Designing a minibinder against a Terrabacteria chemotaxis protein

The target was a chemotaxis protein from the Terrabacteria group, possibly a single domain of it.

Target sequence: MDSIYAQPLVEMGVSLTELAIKGTATAVTNKIKAVKEEKNIEKIRNTYDEIVNELLSERDEAVRIAQAYKSELERIVISDDDIVHLHNTVSRILEIVKAFQLVAATAKGQEEVEKVTAQVQSYEQIKELISVDTLKTMQLLGFNYKAAIGEPLTQICANAITNIGNKKSNQKPQNKGR

Starting minibinder: SKEQRRLIRDLIRLAMSIASDLISILSYILDVPESAPDDGGGKDKKKLIKAKKKGIKKSKESYEEDEEMLKELDEEDQ

All structures and binding outcomes described here were computed rather than measured.

The first trial, I18->Y/A51->H, was likely a large setback. Binder I18 had rested against target A25, L55 and R59, while A51 lay close enough to target T17 for a backbone hydrogen bond. The variant could not be placed reliably on the target. Either ring may have been too bulky, and the starting design remained the running best.

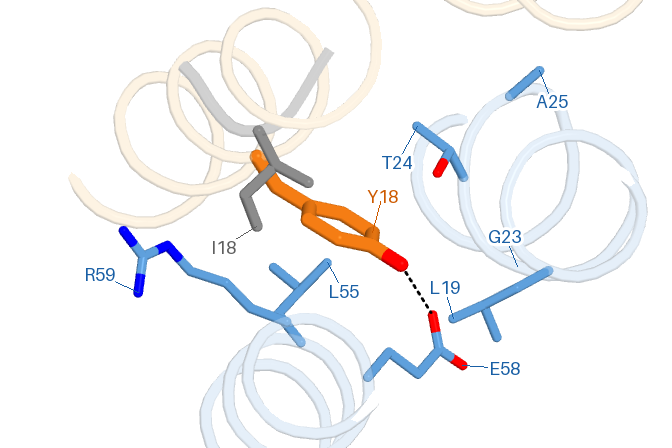
I18->Y near target A25, L55 and R59, with the old side chain gray, the new one orange and target residues blue. Here and below, any dashes link polar atoms that lie close in one sampled model; the text goes by what most predictions agree on, which may be fewer bonds.

Against the running best, L11->I/S59->W was predicted to bind far more weakly. Binder L11 had leaned on target Y48 and I51, and S59, on the second helix, only grazed target A20. Again no trustworthy pose emerged. Tryptophan needs much more room than serine, making it the likelier culprit, though the substitutions were not separated.

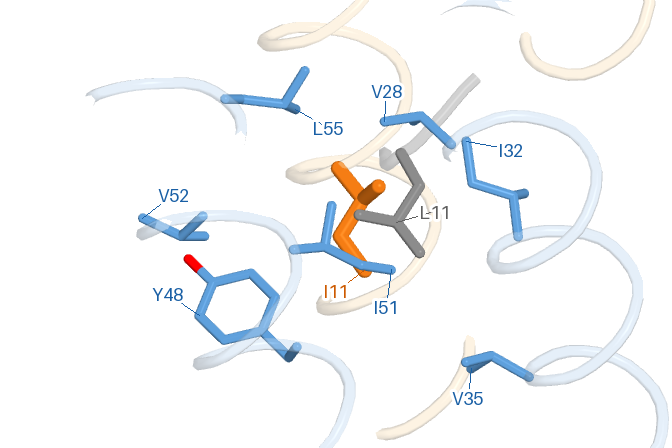
L11->I among target I32, Y48, I51 and L55.

Variant I8->P/I25->V/K45->E/S62->E showed a large loss in predicted affinity, with no dependable pose. On the target, I8 had covered I32, V35 and K36, I25 had met L16 and A62, K45 had touched Y5, and S62 had hydrogen-bonded to the A25 backbone. Proline lacks the amide hydrogen a helix needs, so it may have disrupted the binder's first helix.

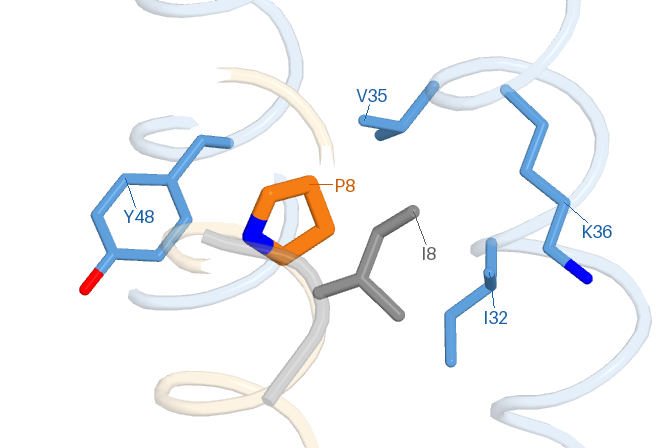
I8->P near target I32, V35, K36 and Y48, with the variant laid onto the earlier design's pose.

The L7->M/I12->L/Y28->W/K52->F variant was expected to associate more readily than the running best, and replaced it. M7 kept target Y48 and also reached R45, while L12 stayed on target I32. Y28 had made no lasting contact, but W28 lay against target Y69 and K70, and F52 settled over target G13, where a missing side chain leaves room for a ring. Binder D10 also gained a hydrogen bond to Y48. The added nonpolar coverage probably helped, though no single substitution can be credited.

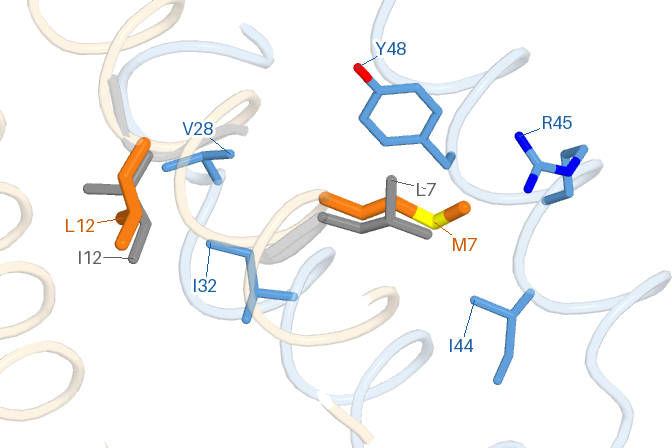
L7->M and I12->L beside target I32, R45 and Y48.

According to the prediction, L22->Y/I29->M made the binder better at holding the target. L22 had touched target L19 and A20; tyrosine kept both, extended to L16, E58 and A62, and hydrogen-bonded to E58. M29 retained target Y69 and added L16 and A66. A ring with a polar tip and a flexible nonpolar chain seemed to fill this largely hydrophobic surface better. Both were carried forward into the new running best.

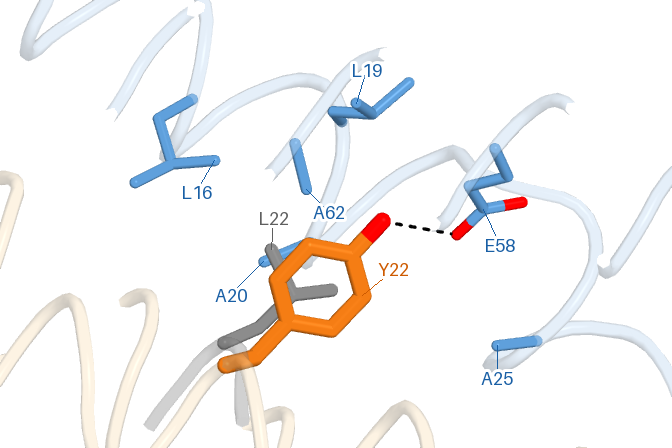
L22->Y among target L16, L19, A20, E58 and A62.

E3->L/D10->Y/A15->V/K58->W was likely a setback. L3 found no stable partner, and W58 met the same target residues as the lysine, I21 and T26. Y10 reached target V52 but gave up the hydrogen bond to Y48. V15 added target A25 and L55 to V28, while binder I18 lost A25, suggesting that the new contacts came at a neighbor's expense.

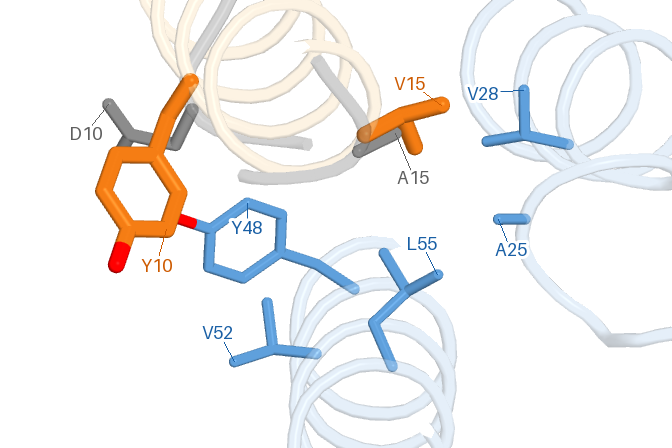
A15->V and D10->Y near target A25, V28, Y48, V52 and L55.

Set beside the running best, I8->V/D38->A was predicted to bind about the same and was not kept. The shorter V8 let go of target V35 but held I32 and K36, apparently enough at this site. Binder position 38, in the loop, had no persistent contact as either residue.

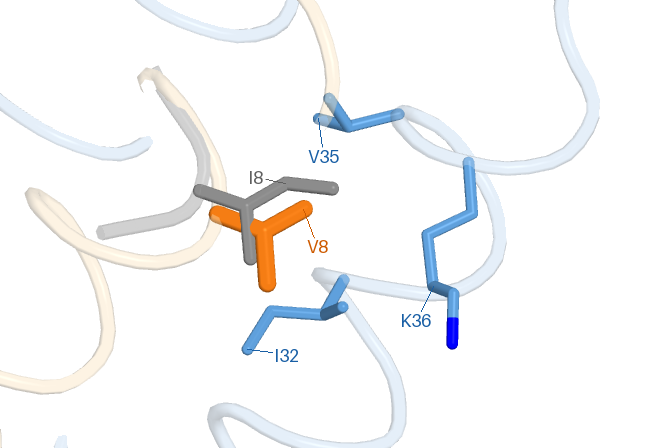
I8->V next to target I32, V35 and K36.

For Q4->L/M7->F/L14->P/I25->L, the computed result was a large loss in affinity. Leucine could not reproduce Q4's hydrogen bonds to the backbone of target V35 and K36, and F7 traded target R45 and Y48 for I44. P14 abandoned the hydrophobic patch of target V52, L55 and L56, and L25 only brushed target L16, A62 and A66. Contacts thinned along the first helix, which the proline may also have distorted.

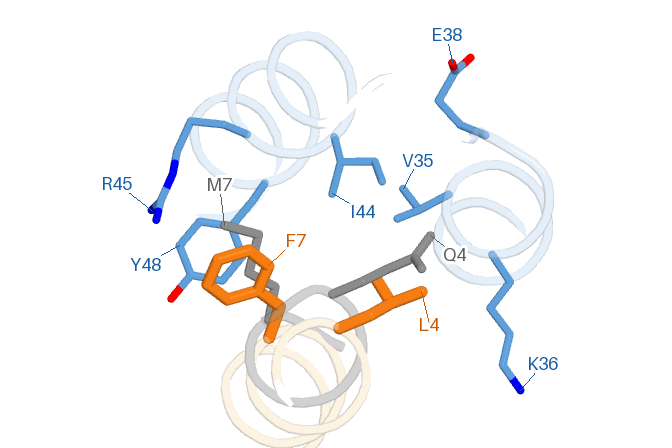
M7->F and Q4->L near target V35, K36, I44, R45 and Y48.

The modelled A15->M/D21->E variant associated less readily than the running best. E21 preserved the salt bridge to target R59, and M15 reached past target V28 to I32. However, binder L14 lost target L56, I18 lost A25, and D10 lost its hydrogen bond to Y48. A larger residue at position 15 may have wedged the helix away from its seat.

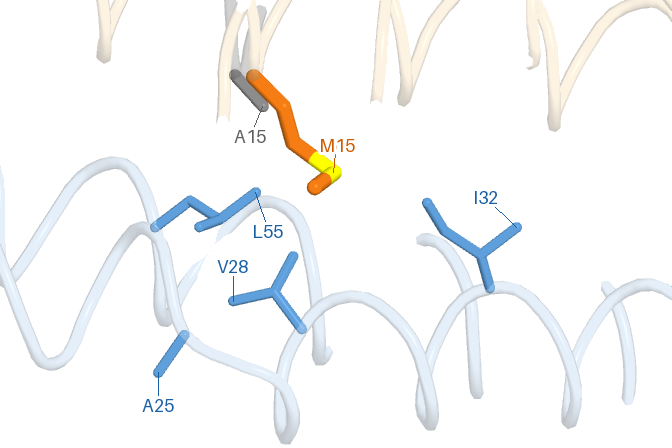
A15->M among target A25, V28, I32 and L55.

D10->N/L14->Y/A15->I/M29->R left the binder far worse at holding the target, by the prediction. N10 scarcely reached target Y48, Y14 lost target L56, and I15 added target L55. R29 hydrogen-bonded to the backbone of target A66 but left L16, putting a charge where methionine had covered nonpolar surface. The whole pose shifted, drawing binder I8 off I32 and I18 off A25 and R59, so the cost was probably shared.

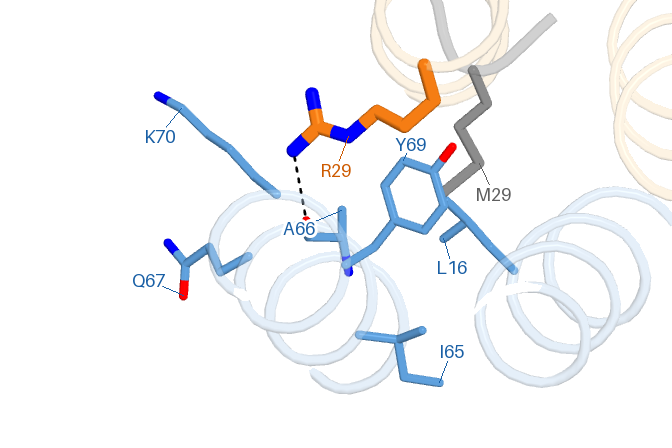
M29->R near target L16, A66 and Y69.

I25->M/D77->E was likely a wash and was not carried forward. M25 kept target L16 and A66 and added A62, while position 77, near the binder's C-terminus, stayed out of the interface. One nonpolar side chain seemed to serve about as well as another at position 25.

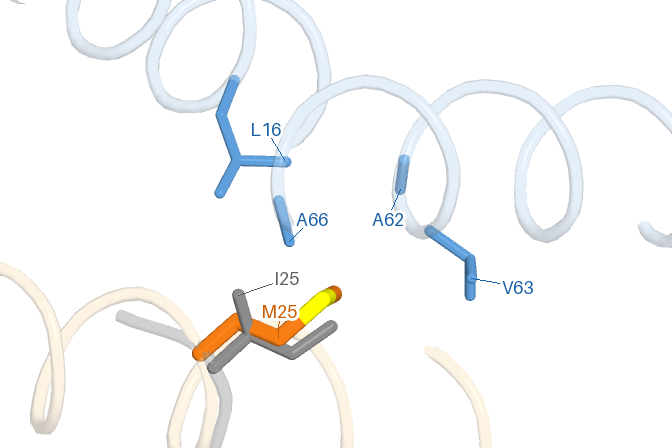
I25->M beside target L16, A62 and A66.

Compared with the running best, E3->Y/A15->I/I18->Q/K58->W was expected to bind far more weakly. Y3 found target I44, I15 added target L55, and W58 exchanged target T26 for A25. Q18 hydrogen-bonded to the L55 backbone but gave up A25 and R59, and binder D10 and L14 lost their respective links to Y48 and L56. Crowding at position 15 and lost nonpolar packing at 18 were both plausible causes.

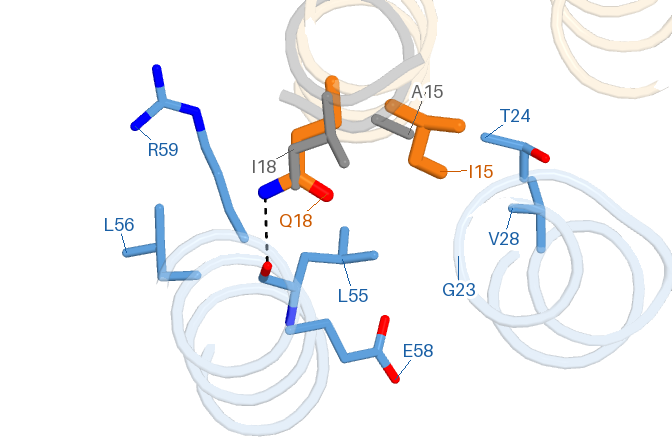
I18->Q and A15->I near target V28, L55, L56 and R59.

Variant E3->Q/I8->M/I25->V/F52->G gave essentially no change in predicted affinity, so the running best stood. Q3 remained at the fringe, near target I41 and R45, and M8 and V25 kept their predecessors' partners. G52 surrendered the ring's contacts with target G13 and Y69, which suggested that F52 was dispensable, unless other changes compensated.

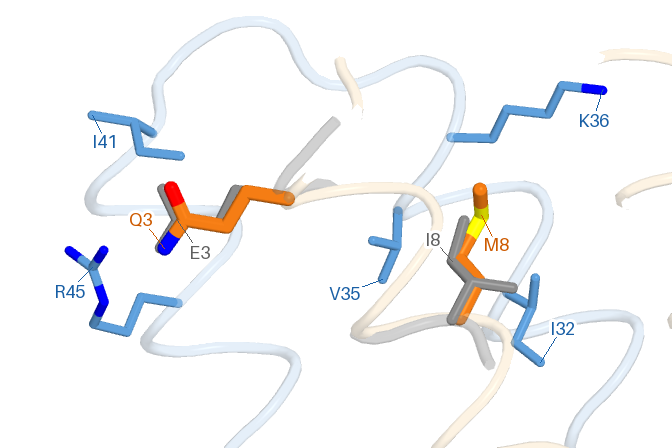
I8->M and E3->Q near target I32, V35, K36, I41 and R45.

In the calculation, Q4->Y/A15->Y/I18->M/F52->H associated far less readily than the running best. Y4 touched target V35 and K36 without glutamine's hydrogen bonds, and H52 kept target G13 but not Y69. Y15 pushed in toward target I51 and L55, while M18 retained only L55. Binder L14 and Y22 also lost target L56 and E58, respectively, as though the middle of the helix no longer sat properly.

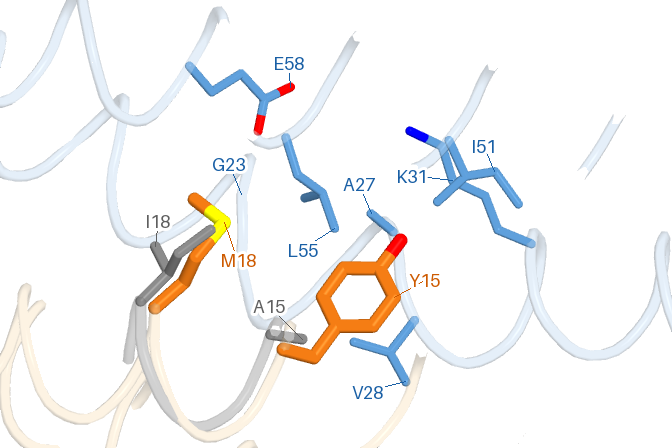
A15->Y and I18->M near target V28, I51, L55 and E58.

The prediction had Q4->R/W28->T/V32->I/K45->R holding the target far worse. R4 kept the hydrogen bond to the backbone of target K36 but not V35. The small T28 lost target Y69 and K70, and binder I25 slipped off L16. The new isoleucine and R45 both reached target Y5, apparently too little to offset the losses at the two ends of the first helix.

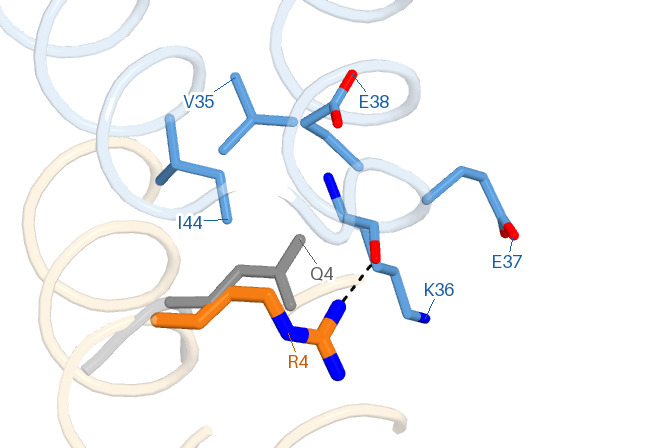
Q4->R near target V35, K36, E38 and I44.

M7->E/L11->I/K45->Y/S59->D was likely a wash and was set aside. E7 kept target Y48 but not R45, I11 exchanged target I32 for V52, Y45 gained target Y5, and D59 met target A20. Binder Q4 lost its hydrogen bonds to V35 and K36, so these were not indispensable. The tolerance of I11 here also pointed toward the tryptophan as the trouble in the second trial.

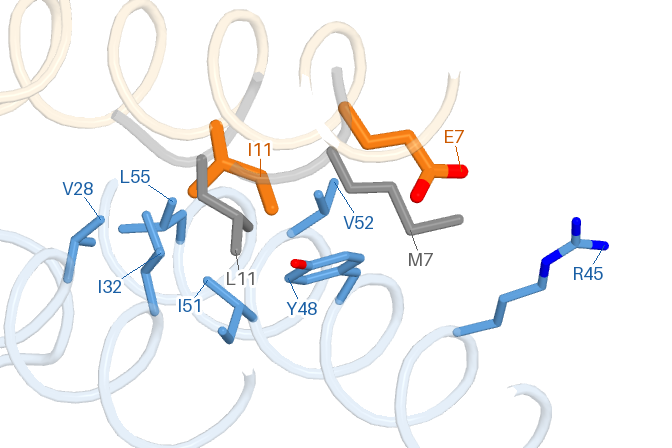
L11->I and M7->E near target I32, R45, Y48, I51 and V52.

Relative to the running best, I25->M/G41->Q was predicted to bind more weakly. This time M25 left target L16 and lay on A62, V63 and A66, while binder Y22 lost its contact and hydrogen bond with target E58. Q41 made no lasting contact. Since M25 had been tolerated earlier, the binder's loop may have needed glycine's flexibility, though the contacts did not establish that.

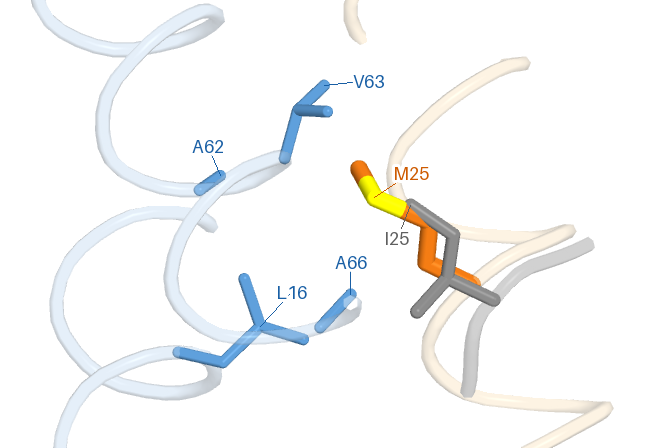
I25->M beside target L16, A62, V63 and A66.

Variant E3->A/I18->N brought a loss in computed affinity. A3 lost only glancing contacts. N18 hydrogen-bonded to target R59 and the L55 backbone but no longer covered A25, and binder M7, I8 and D10 each lost a link to the target. Because position 3 was peripheral, the likelier reading was that polar bonds could not replace isoleucine's fit.

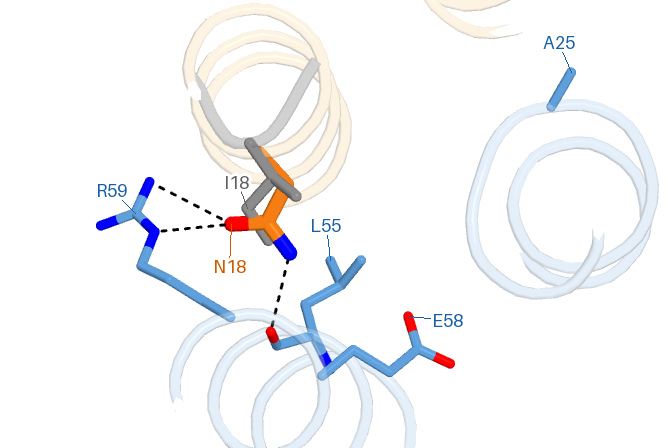
I18->N among target A25, L55, E58 and R59.

The best design overall came from the fifth trial. It carried L7->M/I12->L/L22->Y/Y28->W/I29->M/K52->F, had a confidently modelled interface, and was predicted to bind far better than the starting design.

Final sequence: SKEQRRMIRDLLRLAMSIASDYISILSWMLDVPESAPDDGGGKDKKKLIKAFKKGIKKSKESYEEDEEMLKELDEEDQ

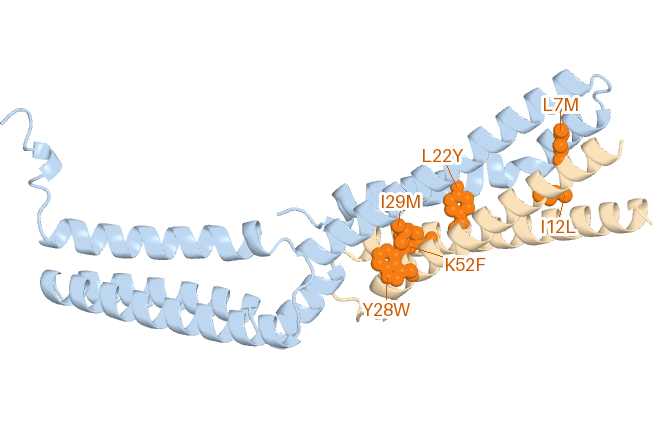
The final complex, with the target pale blue, the binder pale orange and side chains that differ from the start as orange spheres.

For this target, the predictions favored a long binder helix with a mostly nonpolar face. Aliphatic residues at binder positions 8, 11, 12 and 14 covered target I32, V35, Y48, I51, V52, L55 and L56, with some latitude at 8 and 11. The middle looked least forgiving: every variant that enlarged A15, facing target V28, or replaced I18, facing A25, L55 and R59, fared worse, although always alongside other substitutions. Farther along, the favored set was tyrosine at 22, a medium nonpolar residue at 25, tryptophan at 28 and methionine at 29, spanning target L16, L19, A20, A62, A66, Y69 and K70.

Polar groups were favored at the margins, with binder Q4 bonding to the target backbone at V35 and K36, D10 to Y48, S17 and D21 to R59, and Y22 to E58. The second helix added support, including binder L48 on target Y5, V10 and G13, K58 on I21 and T26, and M69 on T29 and I32. The predictions argued against proline in the first helix, bulk at 15, polar replacements at 18 or 29, and probably tryptophan at 59 or loss of the loop glycine at 41. New contacts tended not to pay when they displaced existing ones.